# Editing a minibinder against a Ref family nuclease

The target was a Ref family recombination enhancement nuclease from Yersiniaceae.

Target sequence: MKKADEKHVRAVVELGCIACYLDSGQLETPAEVHHVRVGQGAAQRAGWKQVLPLCPDHHRLGMNGKIAIHRGAKTFAAKYGSEVELLQVVESLVNGGSHD

Starting binder: MRRRLRLRYDPETGFINIEYEYEDEEGEPETIESWLKSAEEVAAYIERFMPEDARRAFEAILERAGGLGNLERFIAELEAEDPADGRISAELDQ

Predicted starting complex, target first:
Amino acid sequence: MKKADEKHVRAVVELGCIACYLDSGQLETPAEVHHVRVGQGAAQRAGWKQVLPLCPDHHRLGMNGKIAIHRGAKTFAAKYGSEVELLQVVESLVNGGSHD
Amino acid sequence: MRRRLRLRYDPETGFINIEYEYEDEEGEPETIESWLKSAEEVAAYIERFMPEDARRAFEAILERAGGLGNLERFIAELEAEDPADGRISAELDQ
Repeated sequence: MKKADEKHVRAVVELGCIACYLDSGQLETPAEVHHVRVGQGAAQRAGWKQVLPLCPDHHRLGMNGKIAIHRGAKTFAAKYGSEVELLQVVESLVNGGSHD
Repeated sequence: MRRRLRLRYDPETGFINIEYEYEDEEGEPETIESWLKSAEEVAAYIERFMPEDARRAFEAILERAGGLGNLERFIAELEAEDPADGRISAELDQ
């Protein structure tokens, strides 16, 4: 993995959980890397820019009343929007946080 | 399937990358990955959110490093000698 790709993934994770953000306005930390899989197979990725930051509960554990994308992708998308829509929110926050 | 905890240190930002590789219920390889700002945050993350065998792997890494207070220096010394191989890992055979 190139250092530029790693820097982007780190910046995304540093934001905090995007699902928590939509729930409460709080970007909860720690967040984990979720590789977007919509429209792509598990072995096929469009690149390192297609990652979402999700706390462990929203990513895989599903505890504390949270919907984990790994436990129910359809239910997750119904609440938070599609992965493509969420990538747009993440990109806006990462770039907006760096501007001005 | 081999379960492995890996740590890397980024001296430019002070972040520690953590990867935990495991096999899901269907036998497919999966990775839990995050970036944390300190060894103390790594320890808290592992204690709160990682499986017990990842916690045991972390304890093995800490023993090699000489304790939590030495973790960042230990990882950084490996990266300084060979940046491509600056990872620390422990395998879980249980």

All structures and effects on binding were computed predictions, not measurements.

## The pairing strand and nearby loops

In step 1, editing the binder's glutamate 33 to methionine strengthened predicted binding. Both residues touched target Val33 and shared a backbone hydrogen bond with it, but methionine also reached target Met1 and Trp48. A flexible, nonpolar side chain probably suited these hydrophobic neighbours better than a charged one. This design became the running best.

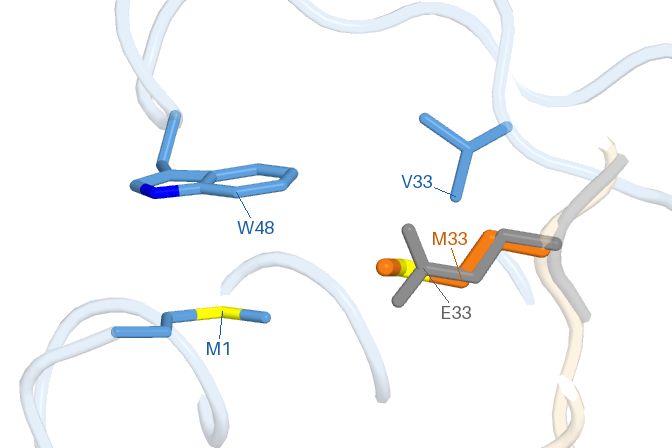
Glutamate 33 to methionine, with the old side chain gray, the new one orange, and target Met1, Val33 and Trp48 blue. Only one of the repeated predictions is pictured each time, with dashes for its possible hydrogen bonds; the text goes by what most predictions agree on, which may be fewer bonds.

In step 2, the binder bearing threonine 31 to glutamate and methionine 50 to leucine was predicted to engage the target about as tightly as the running best. Neither original residue had a steady target contact. Glu31 formed a salt bridge with target Arg45 and Leu50 grazed target Arg60, while binder Tyr45 lost contact with target Pro56. The pair was not kept.

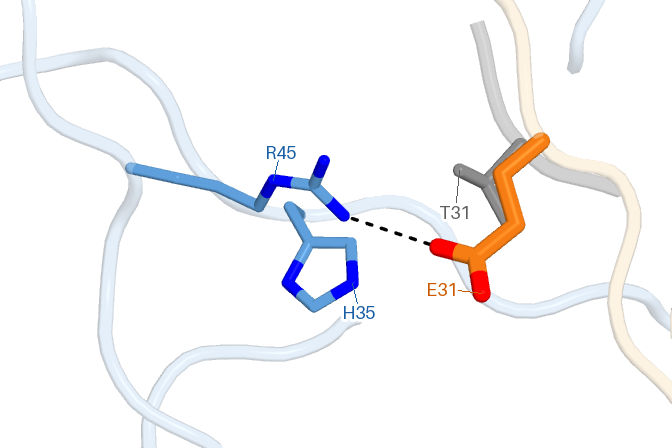
Threonine 31 to glutamate, with target His35 and Arg45.

In step 3, the model suggested that arginine 3 to alanine, together with threonine 31 to glutamate and methionine 50 to leucine, enhanced recognition of the target. Glu31 and Leu50 only brushed target His35 and Arg60, respectively. Position 3, the sole difference from step 2, had no steady target contact before or after, so the contacts did not explain the gain. All three edits were carried forward.

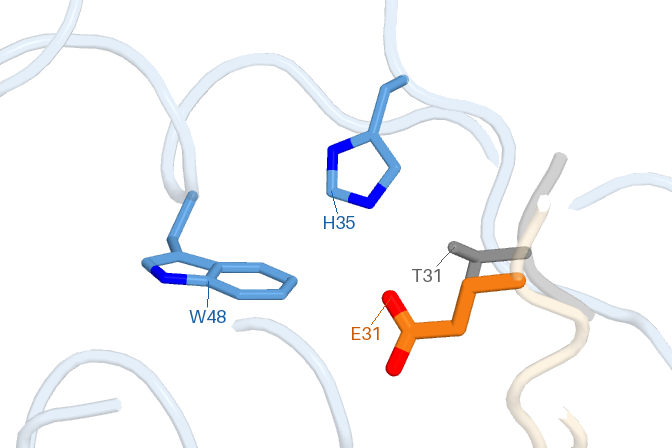
Threonine 31 to glutamate, with target His35 and Trp48.

In step 4, the computed binding verdict on threonine 13 to asparagine was roughly steady. This binder loop residue traded packing against target Arg10 for a hydrogen bond to target Glu14, perhaps an even exchange. Threonine stayed.

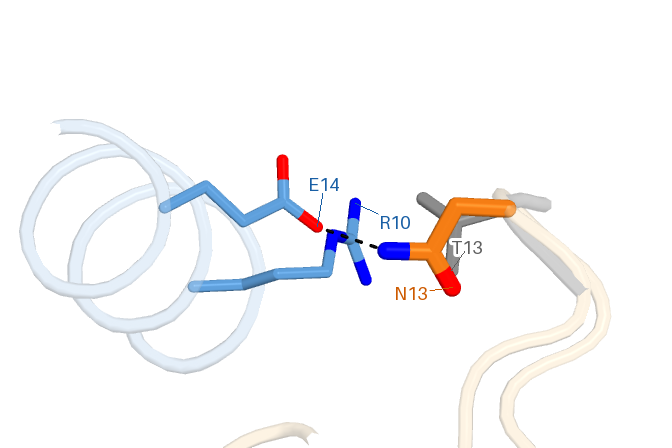
Threonine 13 to asparagine, with target Arg10 and Glu14.

## The sheet and the neighbouring helix

In step 5, the variant with glutamate 30 to asparagine and serine 34 to glycine looked, in the model, like a far worse binder than the running best. Position 30 lost a glancing contact with target His70, and position 34 lost its hydrogen bond to the backbone of target Ala31. Glycine has no hydroxyl and can loosen a strand, though its share of the loss was not isolated. Both edits were dropped.

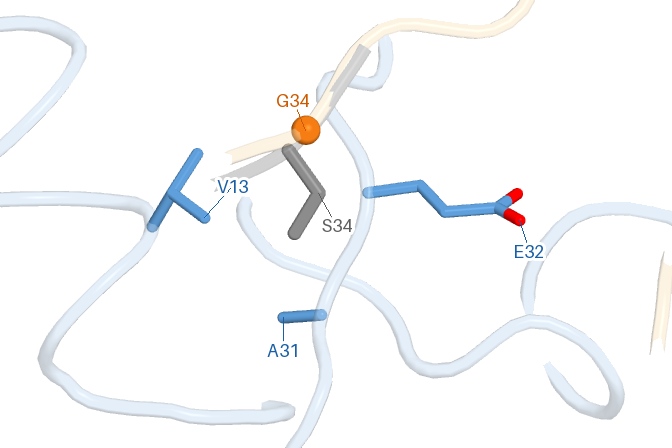
Serine 34 to glycine, with target Val13, Ala31 and Glu32.

In step 6, tyrosine 9 to arginine, phenylalanine 15 to arginine and serine 34 to valine together weakened predicted binding. Position 9 had no steady target contact either way. Arg15 replaced packing against target Glu14 with a salt bridge, but Val34 merely skimmed target Pro30 and Ala31, without serine's hydrogen bond. The new charge pair apparently could not offset the other changes, and the running best stood.

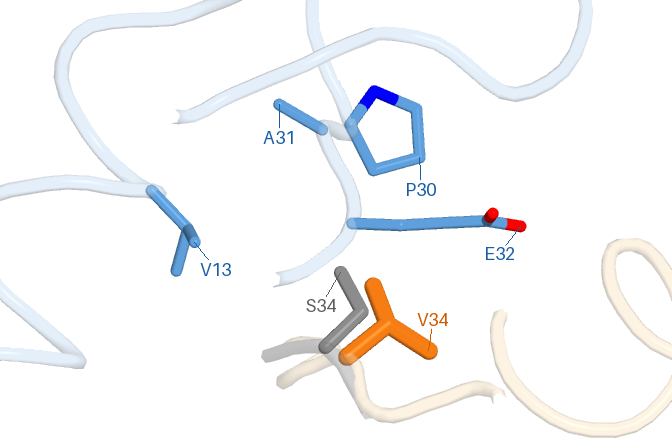
Serine 34 to valine, with target Val13, Pro30, Ala31 and Glu32.

In step 7, the binder bearing glutamate 12 to isoleucine and phenylalanine 49 to leucine was expected to engage the target less tightly than the running best. Ile12 gave up the salt bridge to target Arg10. Leu49 retained contact with target Pro56 and its backbone hydrogen bond to target Arg60, but no longer reached target Pro30. Either loss could have mattered, and neither edit was kept.

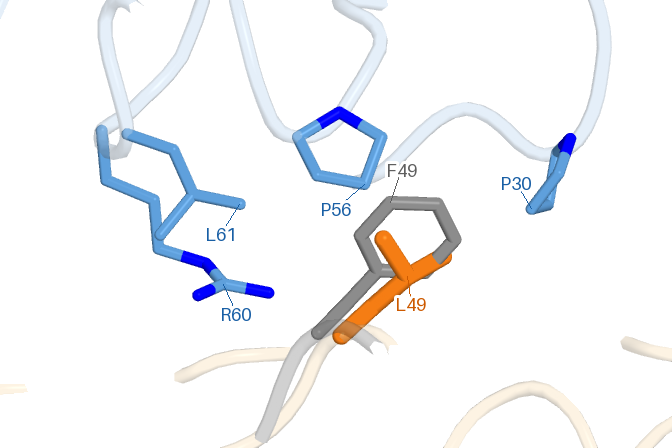
Phenylalanine 49 to leucine, with target Pro30, Pro56, Arg60 and Leu61.

In step 8, the model suggested that serine 34 to leucine hindered recognition of the target. Faint contacts with target Pro30, Ala31 and Glu32 replaced the hydrogen bond to Ala31. This lone edit supported what steps 5 and 6 had implied: the position probably needed a small hydrogen bond donor. Serine was retained.

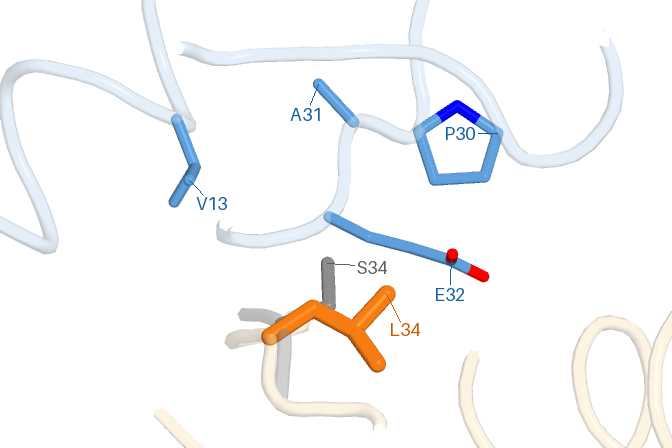
Serine 34 to leucine, with target Val13, Pro30, Ala31 and Glu32.

In step 9, the computed binding verdict on arginine 8 to lysine with leucine 36 to valine was much worse. Lys8 preserved the salt bridge to target Glu6, Val36 lost a marginal contact with target Pro30, and binder Thr13 came away from target Arg10. These small changes did not explain so large a drop. Both edits were discarded.

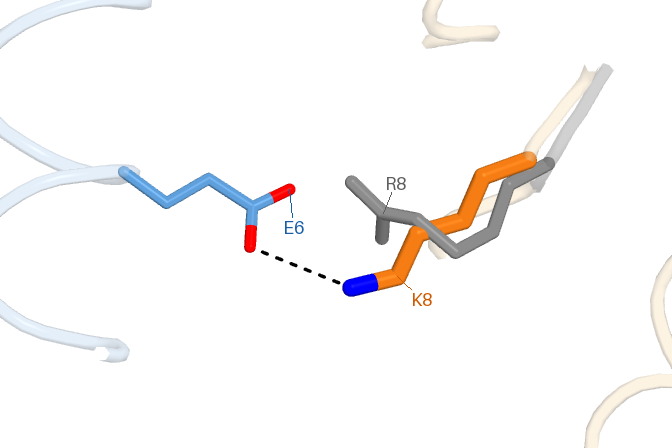
Arginine 8 to lysine, with target Glu6.

## The aromatic side chains and their surroundings

In step 10, the tryptophan 35 to phenylalanine variant was modelled as a worse binder than the running best. Both rings lay against Glu6, Val9, Arg10 and Val13 on a target helix. With the partners unchanged, the smaller ring presumably covered that surface less fully. Tryptophan stayed.

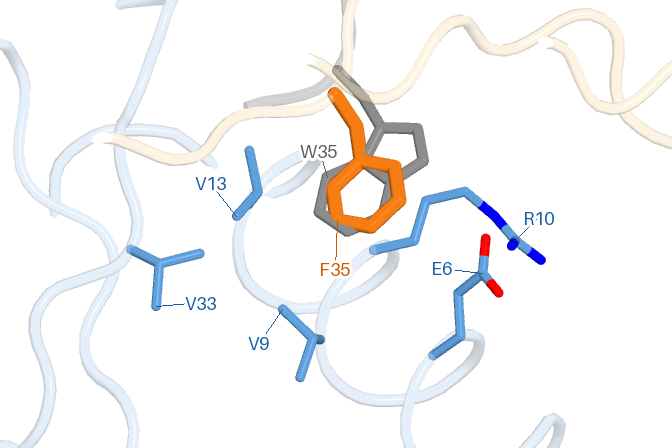
Tryptophan 35 to phenylalanine, with target Glu6, Val9, Arg10 and Val13.

In step 11, isoleucine 32 to glutamate with phenylalanine 49 to tyrosine weakened predicted binding. The new glutamate still rested against target Arg60 and added a salt bridge to it, but also sat close to the target's own Glu32. Binder Tyr49 kept phenylalanine's contacts and added target Leu61. Repulsion between the acids may have outweighed these additions, although the edits were not separated. Neither was adopted.

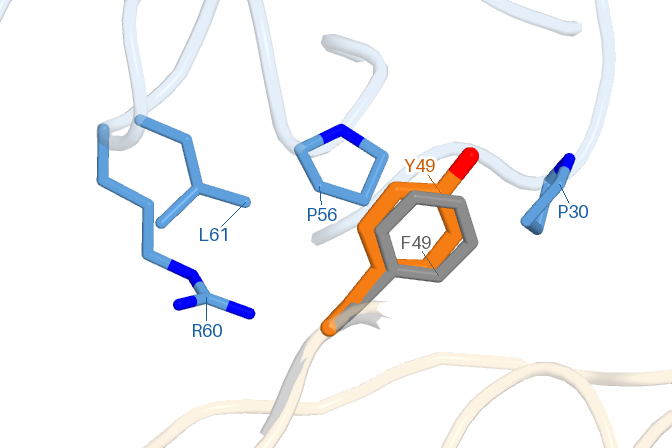
Phenylalanine 49 to tyrosine, with target Pro30, Pro56, Arg60 and Leu61.

In step 12, the binder bearing tyrosine 45 to lysine and phenylalanine 49 to methionine was predicted to engage the target far less tightly than the running best. The original rings had together covered target Pro30 and Pro56, with Tyr45 hydrogen bonding to target Glu32. The variant could not be placed reliably, leaving its contacts unknown. Losing both rings plausibly removed an anchor, and the edits were dropped.

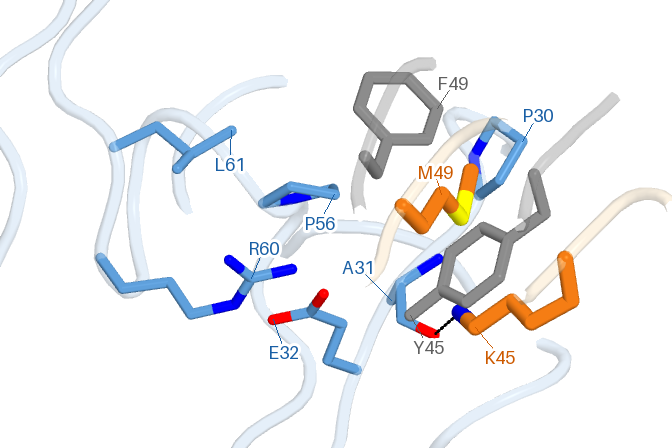
Tyrosine 45 to lysine and phenylalanine 49 to methionine, with target Pro30, Glu32, Pro56 and Arg60.

In step 13, the model suggested that tryptophan 35 to tyrosine hindered recognition of the target. Tyrosine touched the same helix residues and added a hydrogen bond to target Glu6. Both single rings had now fallen short, suggesting that tryptophan's breadth mattered more than an extra polar contact. The running best stood.

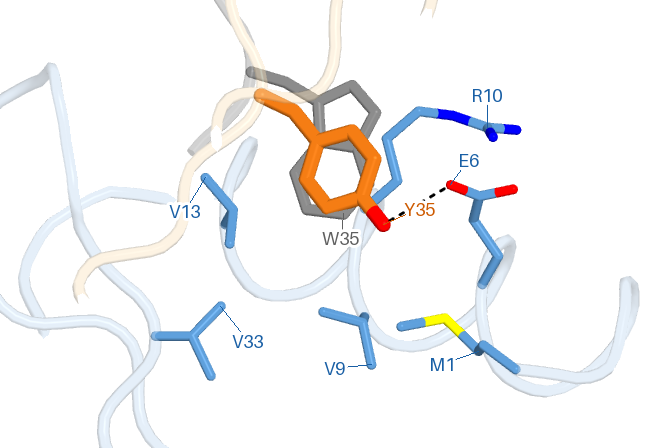
Tryptophan 35 to tyrosine, with target Glu6, Val9, Arg10 and Val13.

In step 14, the computed binding verdict on phenylalanine 15 to methionine with serine 34 to aspartate was much worse. Met15 only grazed target Glu14, where phenylalanine had packed. Asp34 brushed target Val13, Ala31 and Glu32 without serine's hydrogen bond. A carboxylate cannot donate such a bond and may also have been repelled by that Glu32. The pair was rejected.

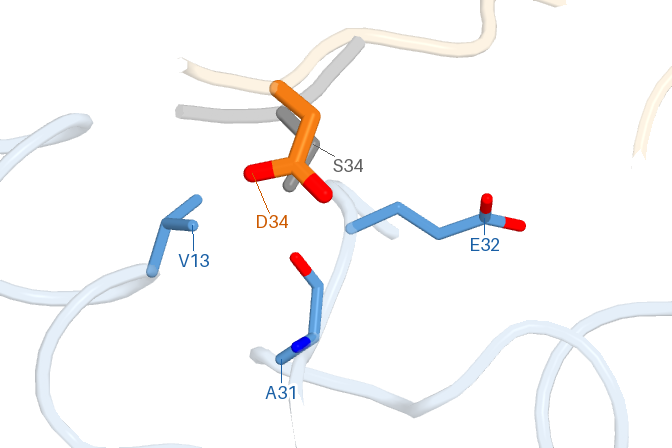
Serine 34 to aspartate, with target Val13, Ala31 and Glu32.

In step 15, the variant with phenylalanine 15 to methionine and leucine 92 to valine looked, in the model, like a better binder than the running best. Met15 lay against target Glu14 as phenylalanine had, and position 92 had no steady target contact in either form. Binder Glu12 gained a salt bridge to target Lys7, while binder Arg8 lost its bridge to target Glu6. Neither edit could be credited alone, but the result pointed to aspartate as the likelier problem in step 14. Both were carried forward.

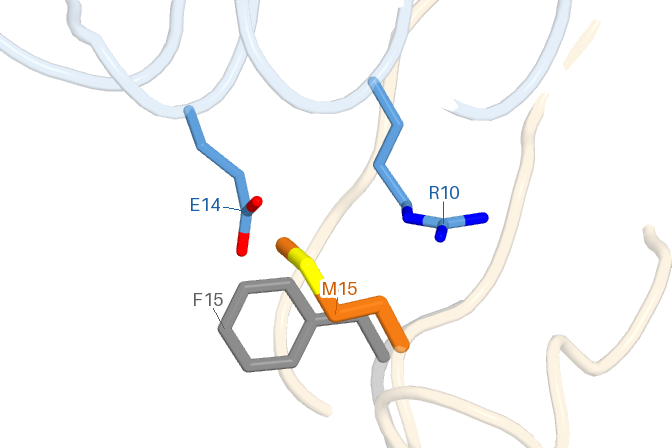
Phenylalanine 15 to methionine, with target Arg10 and Glu14.

In step 16, tyrosine 45 to histidine weakened predicted binding. Histidine preserved the packing against target Pro30 and Glu32 and the hydrogen bond to the latter. Among other shifts, binder Phe49 exchanged target Pro30 for Leu61, so the smaller ring may have changed how the helix sat. Tyrosine was retained.

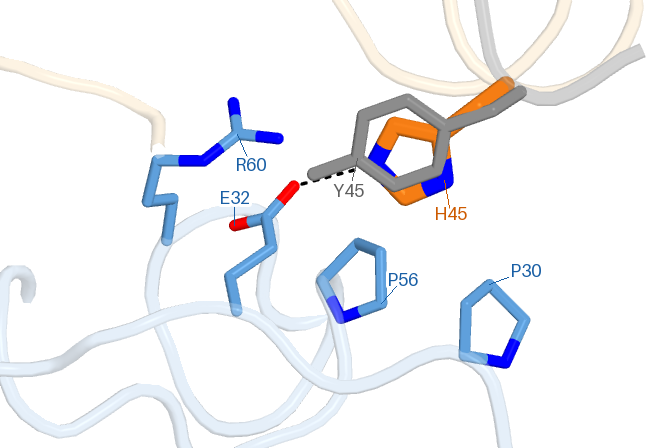
Tyrosine 45 to histidine, with target Pro30, Glu32, Pro56 and Arg60.

## The whole interface

The overall best came from step 15 and carried Ala3, Met15, Glu31, Met33, Leu50 and Val92. It was predicted to bind far better than the starting design, with a confidently modelled interface.

Final binder: MRARLRLRYDPETGMINIEYEYEDEEGEPEEIMSWLKSAEEVAAYIERFLPEDARRAFEAILERAGGLGNLERFIAELEAEDPADGRISAEVDQ

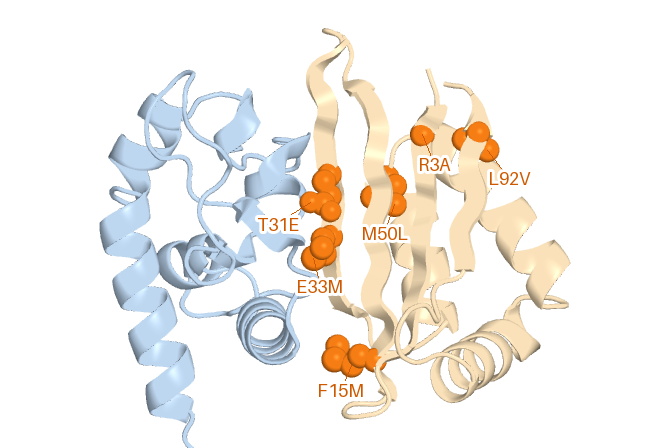
The final complex, with the target pale blue, the binder pale orange, and side chains that differ from the start as orange spheres.

The predictions favored a binder strand paired with target Val33, carrying a nonpolar methionine at 33, a small serine at 34 to hydrogen bond with the target backbone, and a broad tryptophan at 35 against the target helix. On the binder's helix, they favored aromatic Tyr45 and Phe49 over target Pro30 and Pro56. Acidic binder residues at 10, 12 and 31 met the target's basic Lys7, Arg10 and Arg45, although added salt bridges did not guarantee a better design.

The predictions argued against smaller rings at 35 or 45, and against glycine, hydrophobic or acidic residues at 34. On evidence from combined edits only, they also disfavored an acid at 32, replacing Glu12 or Phe49, and pairing lysine at 8 with valine at 36.